The target is UDP-3-O-[3-hydroxymyristoyl] glucosamine N-acyltransferase from Enterobacterales.

Target sequence: MPSIRLADLAQQLDAELHGDGDIVITGVASMQSAQTGHITFMVNPKYREHLGLCQASAVVMTQDDLPFAKSAALVVKNPT

Starting antibody Fv, numbered sequentially along each chain: VH: EVKLQESGPSLVKPSQTLSLTCSVTGDDINNVFISWIRQFPGNRLEYMGFVINDDYAKYNPSLKSRISITRDTSKNQYYLDLNSVTTEDTAVYYCANLSLDYWGQGTTVTVSS VL: DIELTQSPATLSVTPGNSVSISCRASQSVISKDGDNYLFWYQQKSHESPRLLIKYGSELVSGIPSRFSGSGSGTDFTLSINSVETEDLAVYFCQQSLKPPPTFGGGTKLEIK

Computed backbone of the complex, before any changes:
Amino acid sequence: MPSIRLADLAQQLDAELHGDGDIVITGVASMQSAQTGHITFMVNPKYREHLGLCQASAVVMTQDDLPFAKSAALVVKNPT
Amino acid sequence: EVKLQESGPSLVKPSQTLSLTCSVTGDDINNVFISWIRQFPGNRLEYMGFVINDDYAKYNPSLKSRISITRDTSKNQYYLDLNSVTTEDTAVYYCANLSLDYWGQGTTVTVSS
Amino acid sequence: DIELTQSPATLSVTPGNSVSISCRASQSVISKDGDNYLFWYQQKSHESPRLLIKYGSELVSGIPSRFSGSGSGTDFTLSINSVETEDLAVYFCQQSLKPPPTFGGGTKLEIK
């Protein structure tokens, strides 16, 4: 299975990494279906309160979303 | 075993849109993040861009406004569209994983009248 | 964009001798964590590039130990100790510190 270190993914996305850069990422999934090894994207602020239920290893989000993070986060200017 | 295979037309006329497909076999497309890279005559390599999910893509600024990278999860395929091509777009086109450590075989595209 | 300048453009070598290929970056490729985001590739005729060296110096599993990488920041070297005939290829450096990823112009290794 192809994989990428979270730190390396952060460089590719031009993102600010919050969390352990050695986390291994193996895929992408929706917030509802993500599990260990997945990244997901939080695009809608309505879902900030759902971050506690998300099983993703890291979440791509904006700076404004960061206070709600419960996992490693990749902070970007535009998650779209 | 994951395999990446590029396909599409080998000849495209100037001003047309170049459309290529990267077919992924051996894994689900959500577990294979891909990039597009091209190699010009004379060996120069240029990173073109990537897409992760249906809405998140980043492109080389040198190709800004001409490039689109998309995917279709039901077909397990990624796509490259390059608009308004010129002879300068003649190259071998590769898809590769995001880390650039696993590449397809490449497909040669010539832009000519 | 970070520009990568490789030298020389072409090398010609007798099997068994050693060579070095230089890559100079227009700005440092060291991350905040101290990792060099500089990579080396081999491309044989009619093949896609093959990754040899990660992070400036980490040999990829399955690559012969005669290949090694050194350097940091802006100056990097790929070394091939005791060149073999199968090493005929073009060699590229590549950076992934700052988008877009960029490649050096390549060095063609010819075998005498």

All structures and binding outcomes here are computed predictions, with no laboratory measurement behind them.

## Mutant 1

With the starting design as the template, what follows from VL Y37→Q and VL Y55→M?

By the model, the mutant is far less likely to bind, so the template stays. Both tyrosines, in CDR-L1 and CDR-L2, hydrogen-bond to the target's helical D8 and rest against it. VL Q37 keeps only the contact with target Q11, and VL M55 merely grazes D8. Losing the hydroxyl partners of that carboxylate probably hurts, though the two changes cannot be judged separately.

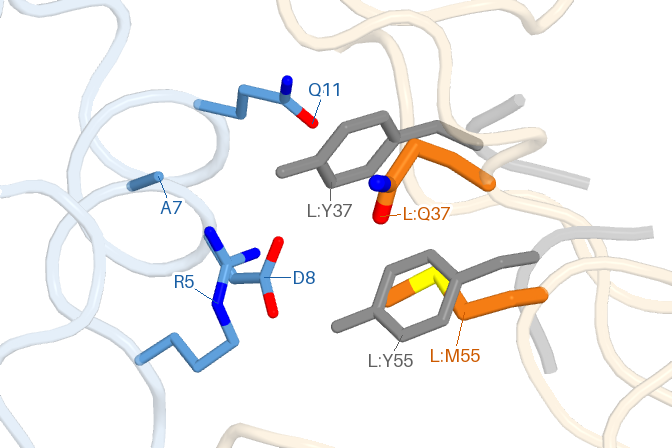
VL Y37→Q and VL Y55→M, with old side chains in gray, new ones in orange, and target R5, A7, D8 and Q11 in blue. These views use one predicted model apiece and draw its polar contacts as dashes; only those that persist from model to model count as bonds in the text.

## Mutant 2

How does VH N31→H affect the design?

Predicted binding is about as likely as before, and the template is unchanged. Asparagine and histidine at this CDR-H1 position both just brush target P2, T26, G27 and H38. So loose a contact seems to give neither an advantage.

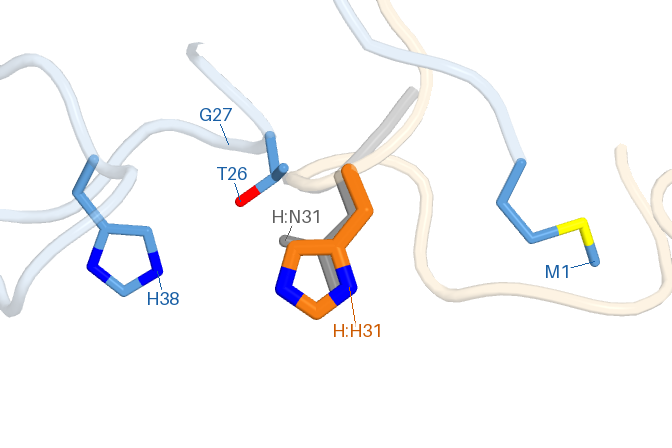
VH N31→H near target M1, T26, G27 and H38.

## Mutant 3

What happens with VH N30→Y, also in CDR-H1?

The model finds it about equally likely to bind, and the change is not kept. VH N30 lies against target V28, with a hydrogen bond between their backbones. Tyrosine meets target H38 instead. Contacts gained elsewhere, including a hydrogen bond from VH S99 to the backbone of target S3, may offset the loss.

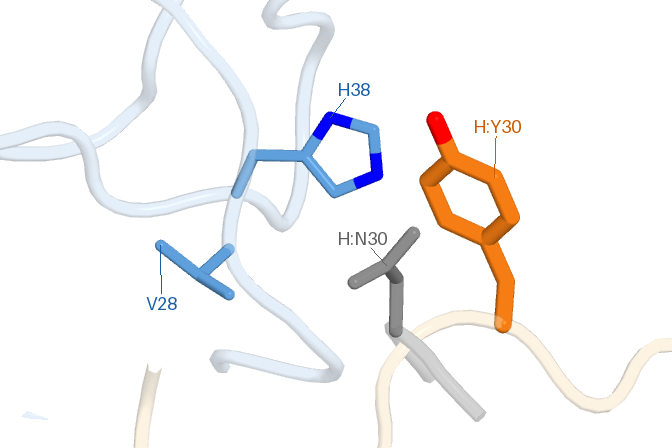
VH N30→Y with target V28 and H38, the old binder laid onto the new pose.

## Mutant 4

How does the pair VH F33→Q and VH L98→Q fare?

Binding becomes much less likely in the model, and both changes are dropped. In CDR-H1, VH F33 covers target I25, G27, V28 and I39, whereas glutamine only skims V28. In CDR-H3, VH Q98 retains leucine's contacts with target I4 and Q12 and adds hydrogen bonding to Q12. Polar amides may be poor partners for these largely nonpolar surfaces, but either change could be responsible.

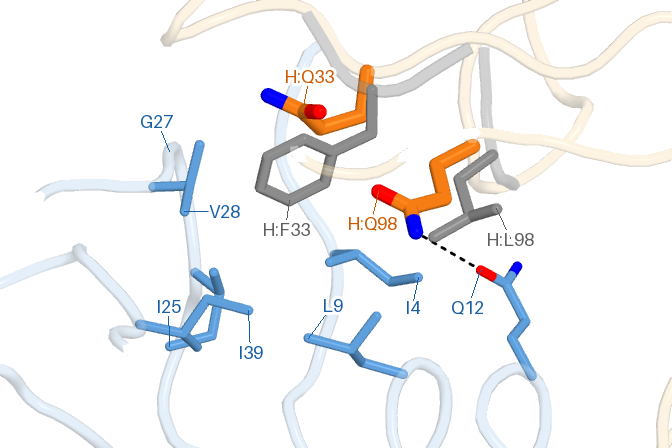
VH F33→Q and VH L98→Q among target I4, L9, Q12, I25, V28 and I39.

## Mutant 5

What does VL Y37→V do on its own?

This mutant is far less likely to bind, by the model, and is set aside. Valine is short and has no hydroxyl, so the hydrogen bond and packing with target D8 disappear, leaving a faint touch on target Q11. As glutamine also failed to engage D8 in mutant 1, tyrosine's reach and hydroxyl both appear valuable.

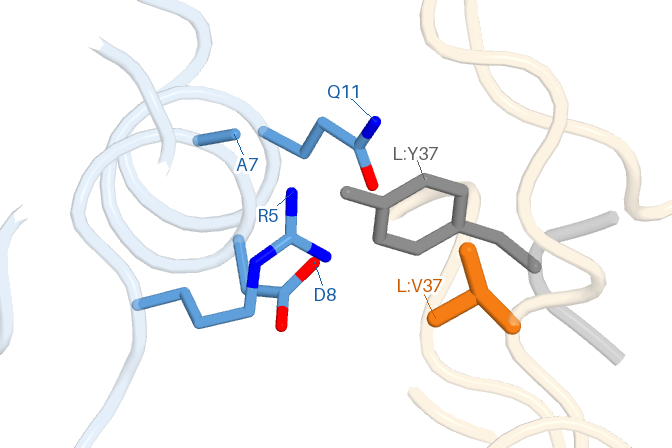
VL Y37→V beside target R5, A7, D8 and Q11.

## Mutant 6

What is the effect of VH N53→T in CDR-H2?

The model rates it more likely to bind, and it becomes the template. Asparagine touches F41 on a target strand, while threonine touches both F41 and target V28. Its methyl group plausibly suits this hydrophobic patch better than an amide does.

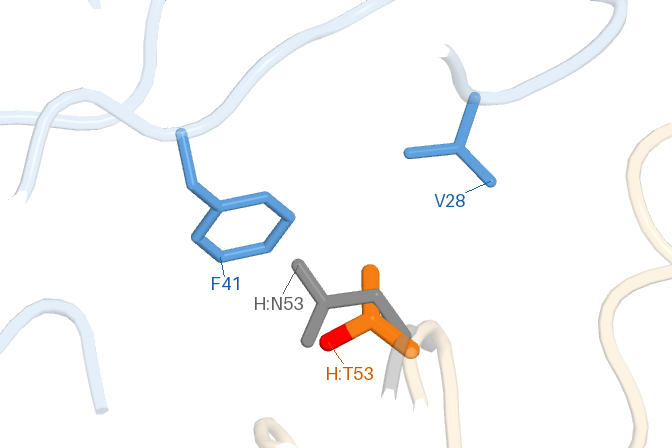
VH N53→T next to target V28 and F41.

## Mutant 7

Where does VH L98→K leave the design?

It is much less likely to bind, according to the model, so leucine stays. Lysine still contacts target I4 and Q12 and adds a hydrogen bond to Q12, but VH Y47 and VH F50 lose their hold on that residue. A charge beside the nonpolar I4 is probably costly. As in mutant 4, extra hydrogen bonding here accompanies a poorer prediction.

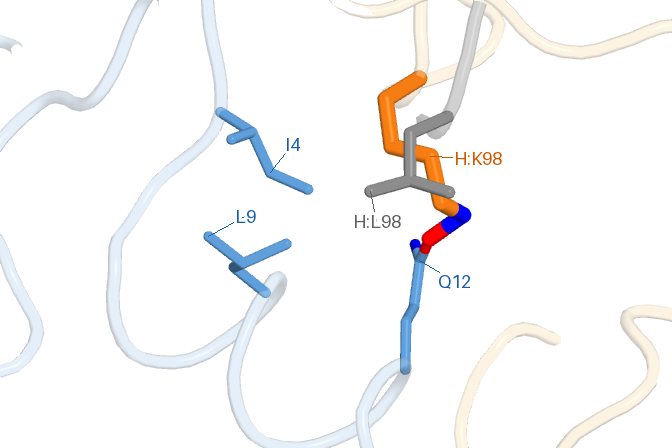
VH L98→K with target I4, L9 and Q12.

## Mutant 8

What comes of combining VH F33→L and VH I34→G?

The predicted likelihood of binding rises, and both changes enter the template. Leucine keeps only target V28 from phenylalanine's broad footprint, and VH position 34 has no lasting target contact before or after. Elsewhere, VH Y102 in CDR-H3 settles against target M1 and P2 and hydrogen-bonds to the M1 backbone. The smaller residues may let the binder seat differently, but their own contacts do not explain the gain, and neither can take the credit alone.

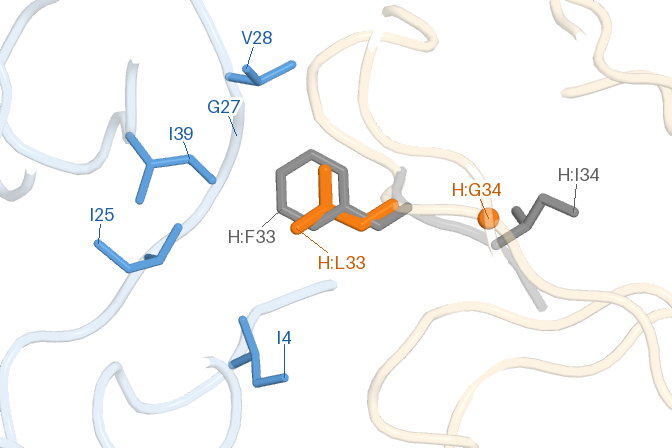
VH F33→L and VH I34→G with target I4, I25, G27, V28 and I39.

## Mutant 9

How do VH Y56→R and VL D35→V compare with the template?

Together they make modelled binding far less likely, and neither is kept. VH Y56 in CDR-H2 spans target L13, F41, P79 and T80. Arginine retains F41 and T80 and hydrogen-bonds to the P79 backbone, but loses L13. In CDR-L1, valine cannot form the salt bridge that VL D35 makes with target R5. Either loss could contribute.

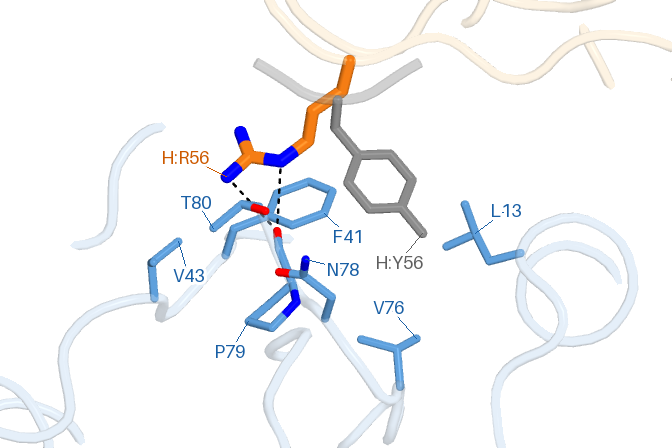
VH Y56→R near target L13, F41, P79 and T80.

## Mutant 10

What results from VH K58→R with VH L98→M?

By the model, this mutant is more likely to bind, and it takes over as the template. VH K58 in CDR-H2 has by now no stable target contact, whereas arginine hydrogen-bonds to the backbone of target N78 and T80. Its long, forked side chain is well suited to backbone oxygens. Methionine stays nonpolar, trading target I4 for L9 while keeping Q12. This comparison alone cannot apportion the gain.

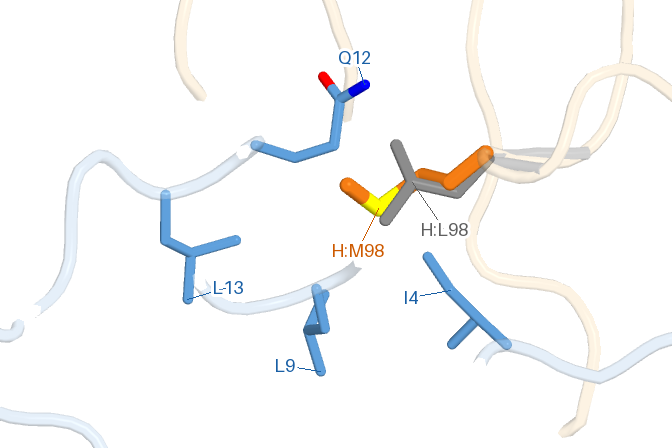
VH L98→M among target I4, L9, Q12 and L13.

## Mutant 11

What if VH Y56→E is paired with VH S99→T?

The model makes binding much less likely, so the template stands. Glutamate keeps only target F41 from the surface tyrosine covers, and nearby VH R58 loses its bond to target N78. In CDR-H3, threonine touches target I4 but lacks serine's hydrogen bond to the target S3 backbone. A carboxylate looks ill suited to the hydrophobic patch around F41, although the serine change may also count.

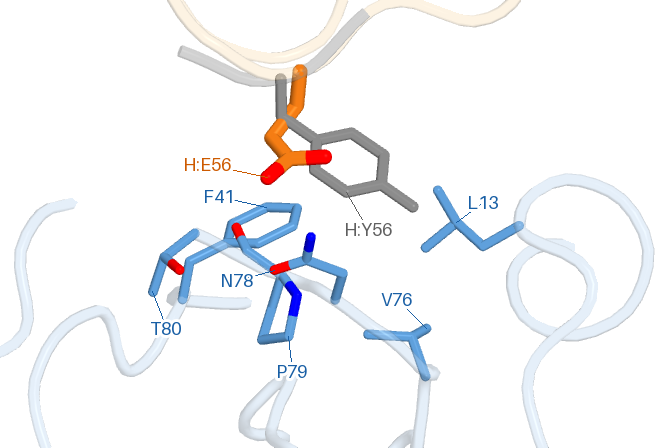
VH Y56→E facing target L13, F41, N78, P79 and T80.

## Mutant 12

How does the design respond to VL S96→L in CDR-L3?

Its modelled chance of binding is about the same, and serine is retained. Serine sits at the fringe of target Q11 and Q12. Leucine presses against Q12, with a backbone hydrogen bond, and VL P101 also meets Q12. Why these added contacts bring no clear gain is not evident.

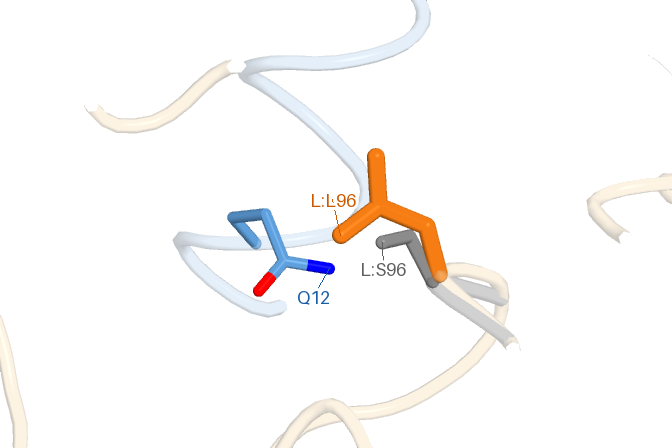
VL S96→L beside target Q12.

## Mutant 13

What do VH Y56→E and VH R58→L do together?

The mutant is predicted to be far less likely to bind and is discarded. Glutamate now makes only a glancing contact with target T80. Leucine reaches target L13 but cannot reproduce arginine's hydrogen bonds to the backbone of target N78 and T80. VH I52 also loses target V28, and VH T53 loses target F41, suggesting that CDR-H2 loosens as a whole.

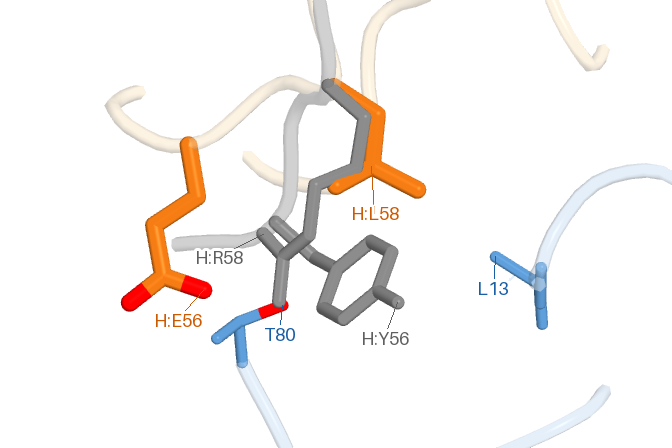
VH Y56→E and VH R58→L with target L13 and T80, the old binder laid onto the new pose.

## Mutant 14

What is the outcome of VH S99→Y with VL D35→K?

Binding is less likely, by the model, and the template remains. Tyrosine exchanges serine's hydrogen bond to the target S3 backbone for contact with target I4. Lysine replaces the salt bridge to target R5 with a nearby like charge, which should be unfavorable. VL D33 pairs with R5 instead, perhaps softening the cost. VH Y102 also lets go of target M1, so the cause may be shared.

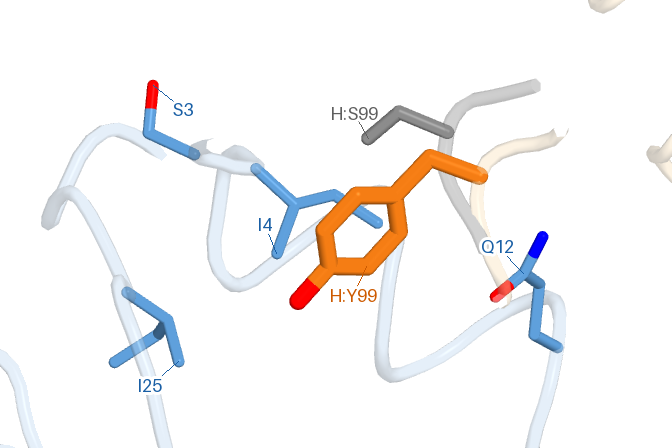
VH S99→Y near target S3, I4, Q12 and I25.

## Mutant 15

How do VH I52→T and VH Y56→S play out in CDR-H2?

They leave the design much less likely to bind in the model, and neither is carried forward. Threonine keeps isoleucine's contact with target F41 but loses target V28. Serine hardly reaches target T80 and leaves the rest of tyrosine's footprint. Smaller, polar side chains probably cover this patch too poorly. Every replacement of VH Y56 accompanies a large drop, though always alongside another change.

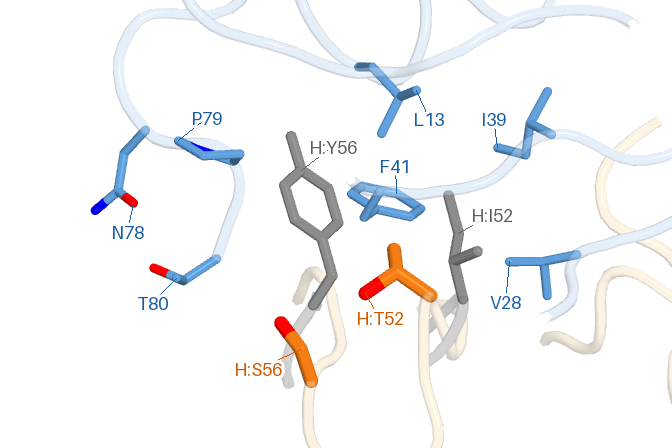
VH I52→T and VH Y56→S with target L13, V28, F41, P79 and T80.

## Mutant 16

What happens when VH M98→L restores the starting residue?

The model finds it about as likely to bind, and methionine stays. Both residues contact target Q12, with methionine also meeting target L9 and leucine target I4. Either nonpolar side chain seems to serve, which points to VH K58→R as the main source of the gain in mutant 10.

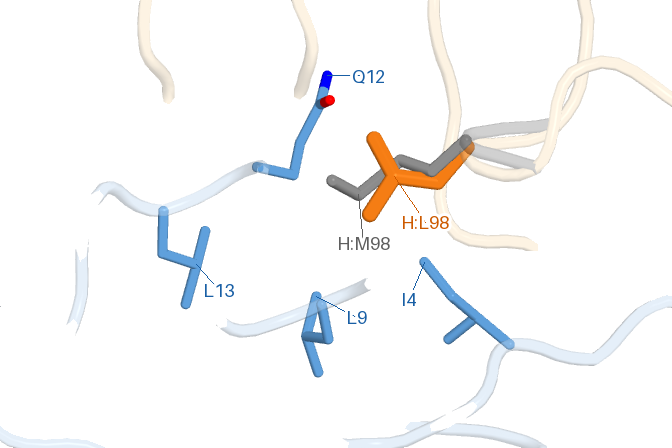
VH M98→L among target I4, L9, Q12 and L13.

## What the target wants

The best design overall is mutant 10, which the model rates far more likely to bind than the start. It carries VH F33→L, I34→G, N53→T, K58→R and L98→M, with VL unchanged.

Final sequence: VH: EVKLQESGPSLVKPSQTLSLTCSVTGDDINNVLGSWIRQFPGNRLEYMGFVITDDYARYNPSLKSRISITRDTSKNQYYLDLNSVTTEDTAVYYCANMSLDYWGQGTTVTVSS VL: DIELTQSPATLSVTPGNSVSISCRASQSVISKDGDNYLFWYQQKSHESPRLLIKYGSELVSGIPSRFSGSGSGTDFTLSINSVETEDLAVYFCQQSLKPPPTFGGGTKLEIK

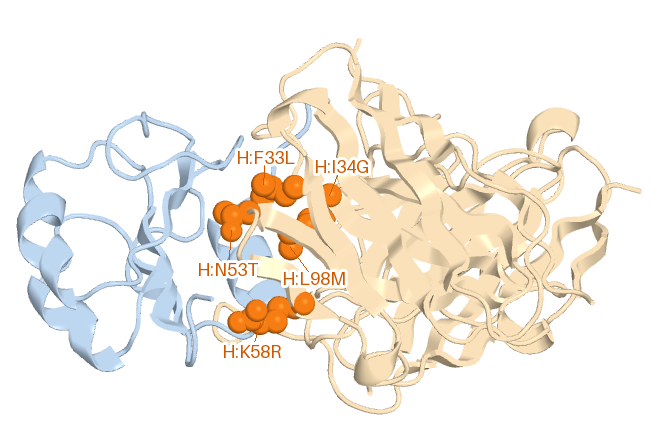
The final complex, with the target in pale blue, the binder in pale orange, and side chains that differ from the start as orange spheres.

The predictions favor nonpolar cover for the target's L13, V28 and F41: an aromatic at VH 56, aliphatic side chains at VH 33 and 52, and threonine over asparagine at VH 53. At VH 98, by the target's Q12, they favor leucine or methionine.

Favored polar contacts are specific. Tyrosines at VL 37 and 55 hydrogen-bond to target D8, and an aspartate at VL 35 pairs with target R5. Arginine at VH 58 reaches the target's C-terminal backbone, while VH S99 and Y102 hold its N-terminal backbone. The evidence is most direct for VL 37 and VH 53, 58 and 98; the rest comes from paired changes or contacts alone.

VH 30, VH 31 and VL 96 tolerate the replacements tried. The predictions argue against removing the tyrosines, putting lysine or perhaps glutamine at VH 98, and facing target R5 with a positive charge. They do not reward extra contacts that come at the expense of these pairings.